# Antibody variants against antibiotic biosynthesis monooxygenase

The target was antibiotic biosynthesis monooxygenase: MQVSEKCRGFTQLIEFQINPQQQDALVAALSTQSERLAEGHDGFLSASVQVSEDGRRVLNYLQWQSRADGEAAFKFFEQRGEDFWTLIRAHQATVVTFGSFQVLQSFERSHDNALHCRLNG

The starting antibody Fv, numbered sequentially along each chain, was: VH: EVQLVQSGAEVKKPGESLKISCKGSGYTFTEYWIGWVRQMPGKGLEWMGMIDPENSNTYYSEKFKVQVTISADKSISTAYLQWSSLKASDTAMYYCARLSGKKSLAFDYWGQGTLVTVSS VL: DIVMTQTPLSLSVTPGQPASISCRSSQSFEYEFLLRFLHWYLQKPGQSPQLLIYEVSKRFSGVPDRFSGSGSGTDFTLKISRVEAEDVGVYYCMQSMPGLSTFGQGTKVEIK

A model of the two together, with the target as the first chain:
């Protein structure tokens, strides 16, 4: 197991309350948005859409090269005729918490089965 | 020109049902959410919930979620707030208000209010 | 829930003098895109509430320029540069994050 050099990045998370009946549709919508960010927004690093085990919460966990990139993501969708908050309301989701973090270190298992510090991709 | 006109004052007994209305005019009714706000005598404003008249998607404050039903009939540009069984503690002024588009979600226009009095 | 706490709850002002009302949020609005969800209303005696300021600092149509809003993070302020008799009423801040809106307790402004 190897620990890489210091990594940097910006983490943005938004947690939603959701009725279990609408969970799959919200996850699909968030996943589609993450795919579009990965395709078209250079500052995007990664996304993880997670669901609580009771099915009542969804976590949208995003990593960016910088705070500015994370802030710009909402404009990216607005310029394409979409509004993130309208999507959230369409699934009757409620924002529970939101937060931002500077990434100090991260570790992940690479394709070669070794752990690597990942920052900026 | 944007107007929200609410139904008139109501005097009811505990246990009775009630449905009050909010009719929008001067704009495309289905393009804006309608919210309901309670004000108990001498107290502040409390958000109760809101509805998208286009598809009837609703949000409820947890406090009011089992006490009231919010609905809309887009064919007559009207939103409703309904109780199946009123309590004396439901005595209050009830306002409807329109949410300003999809950007800011501010209540830009308000109805005149409906006073509901519930007493034995 | 996001709790909005107003101070003071009551304010007596000499006509022509400034007034300032604070609103504190239990959760930080630390991003510019979240500022679109913070608003101020006035309820004059015997009237329905009316929108004054939306998105922290934007005056609604017809609102005099003596009203201004500012703030970020958890702390937001409504200022009236010169209070007039018509400004009497209860002022409310509100957050409108998707799924749950909450009002502050209100600040009653009176003329002394």
């Amino acid at each position: 197991m190897q620990v890489s050099e210091k990594c940097r990045g910006f983490t943005q998370l938004i947690e939603f309350q959701i009725n279990p009946q609408q969970q799959d549709a919200l996850v699909a919508a968030l996943s589609t948005q993450s795919e579009r960010l990965a395709e078209g927004h250079d500052g995007f690093l990664s996304a993880s859409v997670q669901v609580s085990e009771d099915g009542r919460r969804v976590l949208n966990y995003l990593q960016w090269q910088s705070r500015a990139d994370g802030e710009a993501a909402f404009k990216f969708f607005e310029q394409r005729g979409e509004d993130f908050w309208t999507l959230i309301r369409a699934h009757q989701a409620t924002v529970v918490t939101f937060g931002s973090f500077q990434v100090l270190q991260s570790f992940e298992r690479s394709h070669d089965n070794a752990l690597h510090c990942r920052l900026n991709g | 020109e944007v107007q929200l006109v609410q139904s008139g004052a109501e005097v009811k007994k505990p246990g009775e049902s009630l449905k009050i209305s909010c009719k929008g005019s001067g704009y495309t009714f289905t393009e804006y959410w309608i919210g309901w706000v309670r004000q108990m005598p001498g107290k502040g404003l409390e958000w109760m919930g809101m509805i998208d008249p286009e598809n009837s998607n609703t949000y409820y404050s947890e406090k009011f979620k089992v006490q009231v039903t919010i609905s809309a009939d887009k064919s007559i540009s009207t939103a409703y707030l309904q109780w199946s069984s009123l309590k004396a503690s439901d005595t209050a002024m009830y306002y409807c208000a329109r949410l300003s588009g999809k950007k800011s979600l501010a209540f830009d226009y308000w109805g005149q209010g409906t006073l509901v009095t519930v007493s034995s | 829930d996001i709790v909005m706490t107003q101070t003071p709850l009551s304010l007596s002002v000499t006509p022509g003098q400034p007034a300032s009302i604070s609103c504190r949020s239990s959760q930080s609005f630390e991003y510019e895109f979240l500022l679109r969800f913070l608003h101020w209303y006035l309820q004059k005696p015997g009237q329905s509430p009316q929108l004054l300021i939306y998105e922290v600092s934007k005056r609604f149509s017809g609102v005099p320029d003596r009203f201004s809003g500012s703030g970020s993070g958890t702390d937001f302020t409504l200022k009236i540069s010169r209070v007039e008799a018509e400004d009497v009423g209860v002022y409310y801040c509100m957050q409108s994050m998707p799924g749950l809106s909450t009002f502050g307790q209100g600040t009653k402004v009176e003329i002394k």

Nothing here was measured: every structure and every effect on binding was a computational prediction.

Round 1. The first substitution was light-chain Pro98Tyr, in CDR-L3. The proline rested against the target's Trp85 and Val95 and shared a backbone hydrogen bond with Val95. Predicted affinity decreased sharply, and the starting design remained the running best. The variant could not be placed reliably on the target; perhaps tyrosine was too bulky, or the loop needed proline's rigidity.

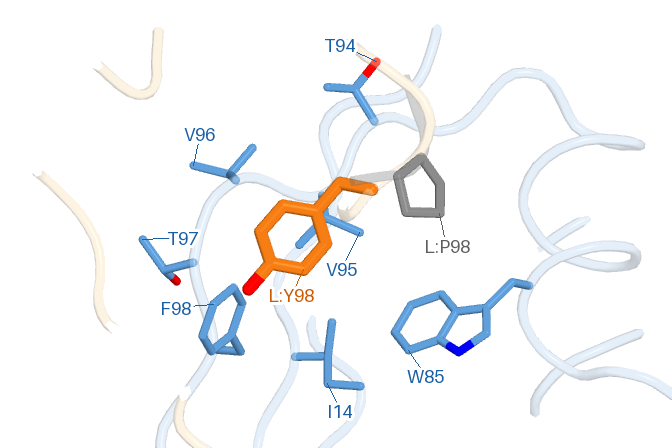
Light-chain Pro98Tyr overlaid on the earlier pose, with the old side chain gray, the new one orange, and target residues including Trp85 and Val95 blue. The close-ups each come from a single predicted structure, whose polar contacts are dashed; a bond that most other predictions lack is treated as absent in the text.

Round 2. In CDR-L1, light-chain Tyr31His replaced a ring that touched the target's Phe10, Glu71 and Ser100. Predicted binding was about the same, so the tyrosine stayed. Histidine kept Phe10 and Glu71, reached the target's Phe98 and hydrogen-bonded to its Gln12, while light-chain Gln27 lost its bond to the Phe98 backbone. These gains and losses may have cancelled.

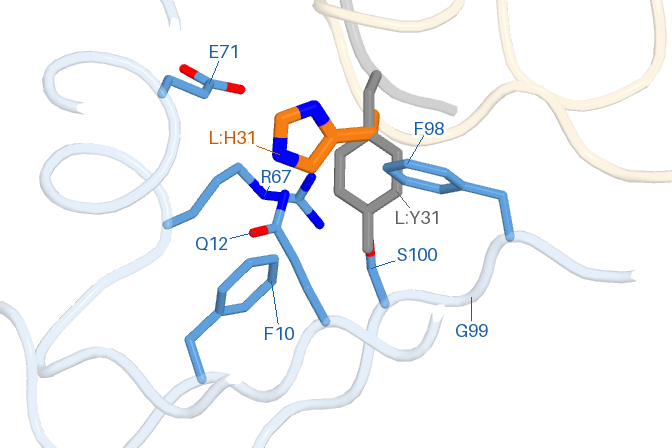
Light-chain Tyr31His among the target's Phe10, Gln12, Glu71 and Phe98.

Round 3. Heavy-chain Tyr59Arg, in CDR-H2, came with heavy-chain Leu105Phe, in CDR-H3. Both old residues touched the target's Arg89, and the tyrosine also lay against Gln92 and Ala93, hydrogen-bonding to the latter's backbone. The pair was predicted to bind far worse and was dropped. No dependable pose emerged. A positive charge beside Arg89 could have been unfavorable, but the larger phenylalanine could also have been responsible.

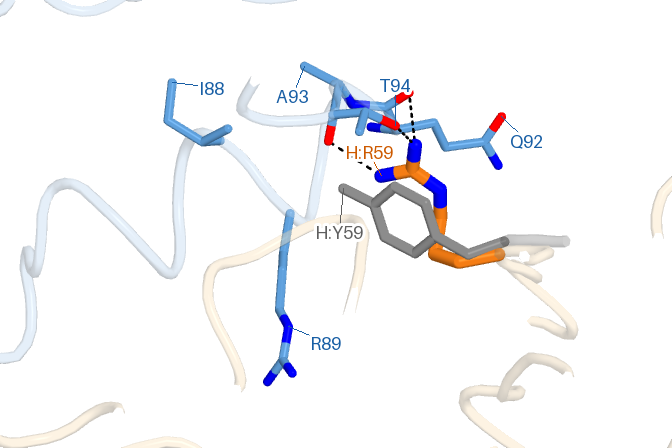
Heavy-chain Tyr59Arg beside the target's Arg89, Gln92 and Ala93.

Round 4. Light-chain Gln27Trp changed a CDR-L1 residue that touched the target's Phe98 and hydrogen-bonded to its backbone. It was expected neither to help nor to hurt, and was not kept. Tryptophan retained the contact without the bond. Light-chain Tyr31 and Phe33 now also met Phe98 while light-chain Met97 left it, suggesting that the packing had merely been redistributed.

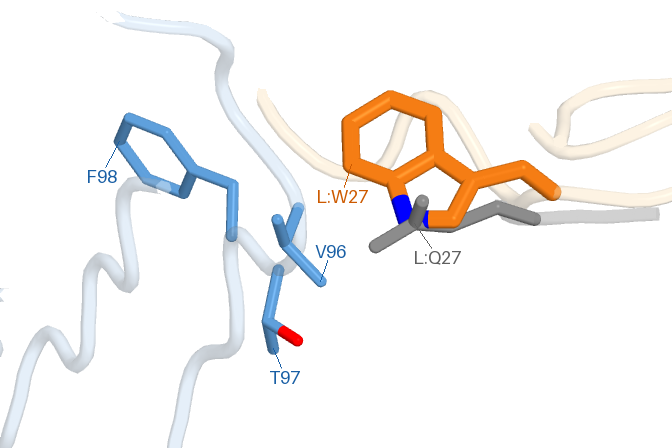
Light-chain Gln27Trp next to the target's Val96, Thr97 and Phe98.

Round 5. Heavy-chain Tyr59Phe removed the hydroxyl that bonded to the backbone of the target's Ala93. Predicted affinity held roughly level, leaving the running best unchanged. The ring still lay against the target's Arg89, Gln92 and Ala93, and contacts appeared elsewhere, including a salt bridge from light-chain Glu30 to the target's Arg67. The hydroxyl therefore seemed dispensable.

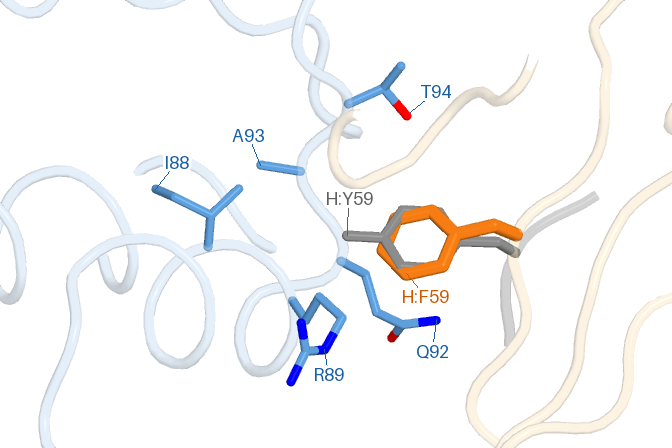
Heavy-chain Tyr59Phe with the target's Arg89, Gln92 and Ala93.

Round 6. Heavy-chain Met50Tyr was paired with light-chain Gln27Ile. The methionine, in CDR-H2, only grazed the target's Arg89, while the glutamine touched and hydrogen-bonded to the target's Phe98. This combination was expected to hurt binding severely and was set aside. Its pose was too uncertain to assign contacts. Since light-chain position 27 had tolerated tryptophan, crowding by the new tyrosine was plausible, though the branched isoleucine could not be ruled out.

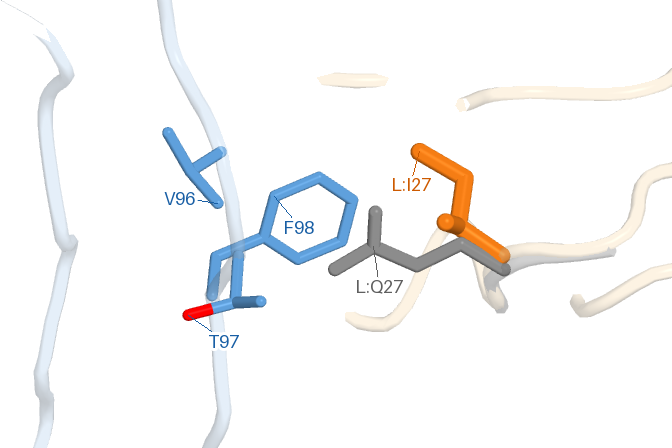
Light-chain Gln27Ile overlaid on the earlier pose, near the target's Val96, Thr97 and Phe98.

Round 7. Light-chain Pro98Leu put an aliphatic side chain in place of the proline that met the target's Trp85 and Val95. The variant was predicted to bind much worse, so proline stayed. Again there was no trustworthy placement. With tyrosine and leucine faring alike, proline's compact shape or constrained backbone probably mattered more than hydrophobicity alone.

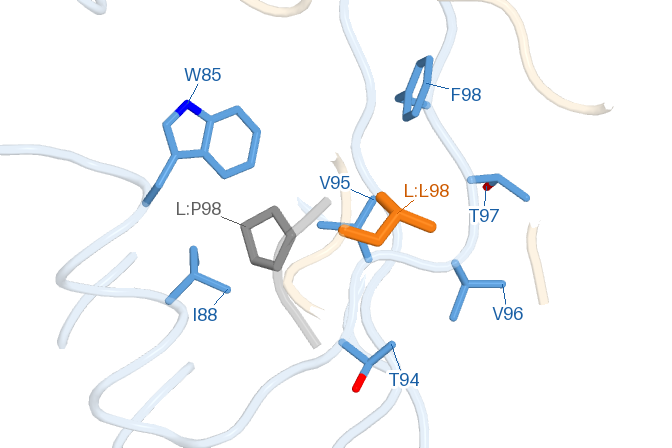
Light-chain Pro98Leu overlaid on the earlier pose, near the target's Trp85, Ile88 and Val95.

Round 8. Light-chain Glu30Gln neutralized a CDR-L1 residue in marginal contact with the target's Arg67, Gly99 and Ser100. Predicted affinity was essentially unchanged, and the starting design stayed the running best. Glutamine hydrogen-bonded to Ser100 and, through its own backbone, to Arg67, and further contacts formed elsewhere. These additions did not explain the flat result.

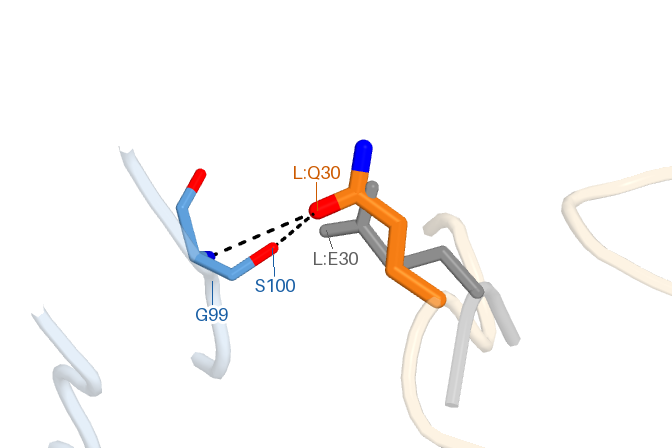
Light-chain Glu30Gln beside the target's Gly99 and Ser100.

Round 9. Light-chain Tyr31Met exchanged the ring lying against the target's Phe10, Glu71 and Ser100 for a flexible side chain. Predicted affinity increased, and this variant became the running best. Methionine kept those partners and added the target's Arg67 and Phe98, and light-chain Phe33 also reached Phe98. A pliable nonpolar chain may have fitted between helix and strands better than either the tyrosine or the histidine ring.

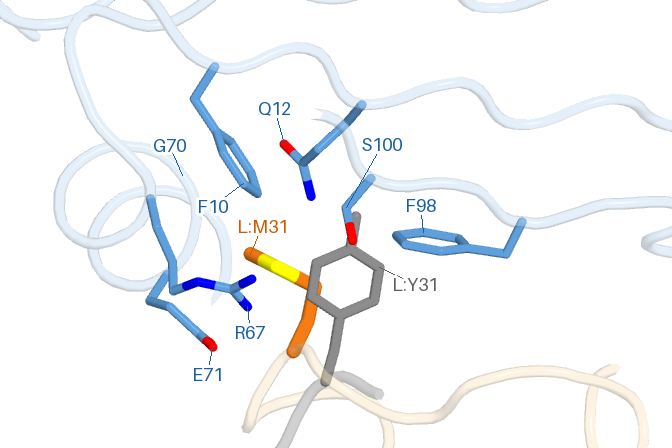
Light-chain Tyr31Met among the target's Phe10, Arg67, Glu71, Phe98 and Ser100.

Round 10. Light-chain Arg36Leu and Phe37Leu altered CDR-L1 neighbors that both leaned on the target's Trp85; the arginine also formed salt bridges with the target's Glu78 and Asp83. The variant was predicted to bind about as well as the running best and was not carried forward. Light-chain Leu37 still met Trp85, but Leu36 only brushed it and the salt bridges were gone. New packing, including heavy-chain Leu105 against Trp85, may have compensated.

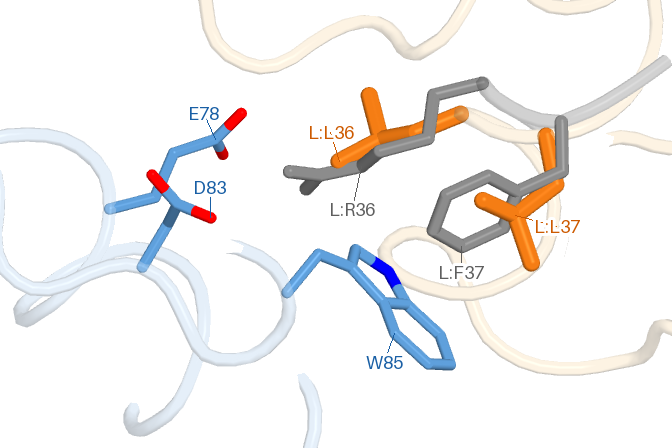
Light-chain Arg36Leu and Phe37Leu with the target's Glu78, Asp83 and Trp85.

Round 11. Heavy-chain Leu99Asp and Leu105Asp put two acids into CDR-H3. The first leucine had no consistent target contact, and the second only skimmed the target's Arg89. The pair was predicted to bind better and joined light-chain Met31 in the running best. Both aspartates formed salt bridges with Arg89. Complementing that positive charge was the likely benefit, although neither substitution was tested alone.

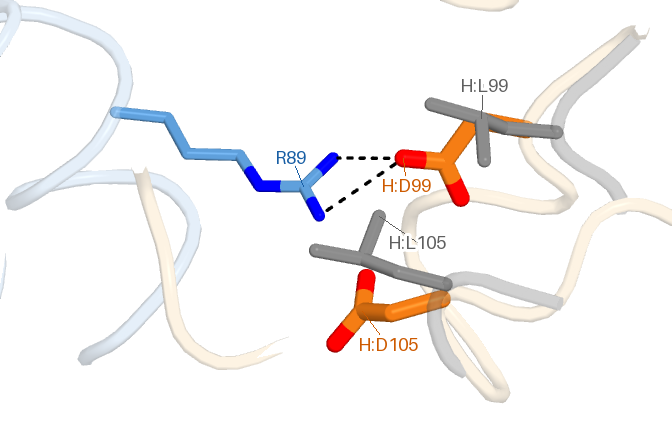
Heavy-chain Leu99Asp and Leu105Asp around the target's Arg89.

Round 12. Light-chain Glu30Ser and Phe33Lys came together in CDR-L1. In the running best, the glutamate hydrogen-bonded to the target's Arg67 and Ser100, while the phenylalanine touched its Gln12, Glu71, Phe74 and Trp85. Predicted affinity decreased, and both were discarded. Serine preserved the hydrogen bonds, but lysine kept only Phe74, and light-chain Met31 lost the target's Phe10, Arg67 and Glu71. This pointed to the missing ring as the cause, without isolating it.

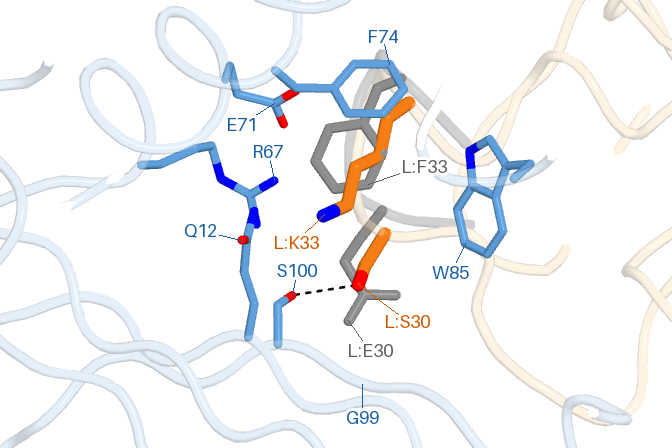
Light-chain Glu30Ser and Phe33Lys near the target's Arg67, Glu71, Phe74, Trp85 and Ser100.

Round 13. Light-chain Phe33His was combined with light-chain Leu100Asn, in CDR-L3. The phenylalanine sat against the target's Gln12, Glu71, Phe74 and Trp85, its backbone bonded to Glu71, whereas the leucine scarcely reached the target's Thr94. Together they were expected to help, and both entered the running best. Histidine retained Phe74, Trp85 and the backbone bond while adding a side-chain hydrogen bond to Glu71, and asparagine bonded to the backbone of the target's Val95. Either new polar contact, or both, could have supplied the gain.

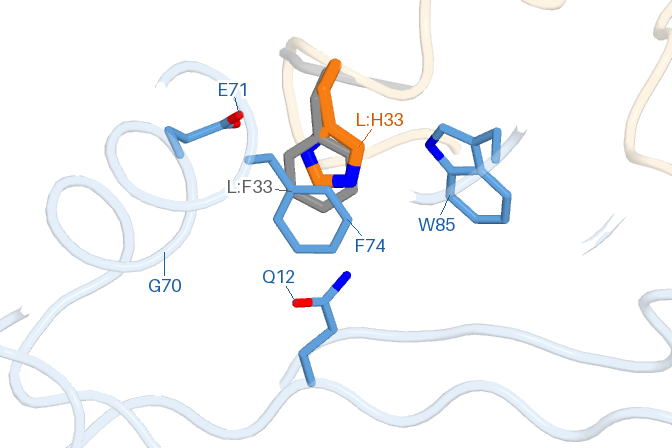
Light-chain Phe33His beside the target's Glu71, Phe74 and Trp85.

Round 14. Heavy-chain Asp99Tyr and Asp105Ser replaced the two residues that formed salt bridges with the target's Arg89. The variant was predicted to bind worse, so the aspartates stayed. Tyrosine found no lasting target contact, and serine hardly reached Arg89. This supported the inference that charge pairing mattered there.

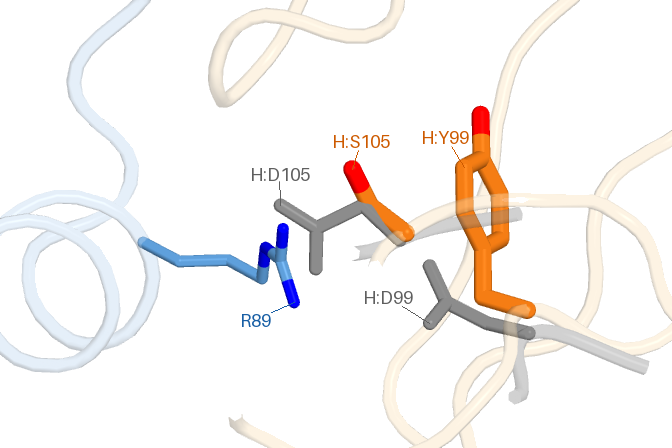
Heavy-chain Asp99Tyr and Asp105Ser with the target's Arg89.

The best design overall came from round 13, carrying heavy-chain Leu99Asp and Leu105Asp with light-chain Tyr31Met, Phe33His and Leu100Asn. It was predicted to bind far better than the start, with a confidently modelled interface.

Its sequence was: VH: EVQLVQSGAEVKKPGESLKISCKGSGYTFTEYWIGWVRQMPGKGLEWMGMIDPENSNTYYSEKFKVQVTISADKSISTAYLQWSSLKASDTAMYYCARDSGKKSDAFDYWGQGTLVTVSS VL: DIVMTQTPLSLSVTPGQPASISCRSSQSFEMEHLLRFLHWYLQKPGQSPQLLIYEVSKRFSGVPDRFSGSGSGTDFTLKISRVEAEDVGVYYCMQSMPGNSTFGQGTKVEIK

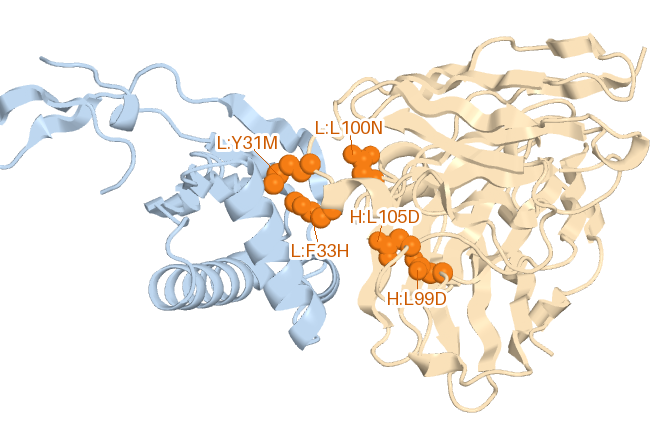
The whole final complex, with the target pale blue, the binder pale orange and the side chains that differ from the start as orange spheres.

On the heavy-chain side, the predictions favored surrounding the target's Arg89: aspartates at positions 99 and 105 to meet its charge, and an aromatic ring at 59, where tyrosine and phenylalanine served about equally. On the light-chain side, they favored flexible methionine at 31, near the target's Phe10 and Glu71, and proline at 98, against its Trp85 and Val95. They also favored a ring at light-chain 33, facing the target's Phe74 and Trp85, with the best result coming from a hydrogen-bonding histidine there together with asparagine at light-chain 100.

Light-chain positions 27, 30, 36 and 37 tolerated some substitutions, and extra contacts alone did not guarantee higher predicted affinity. The predictions argued against larger residues in place of light-chain Pro98 and against removing the heavy-chain aspartate pair. They also suggested caution with lysine at light-chain 33 and with added bulk or positive charge around the target's Arg89, although that evidence came only from paired substitutions.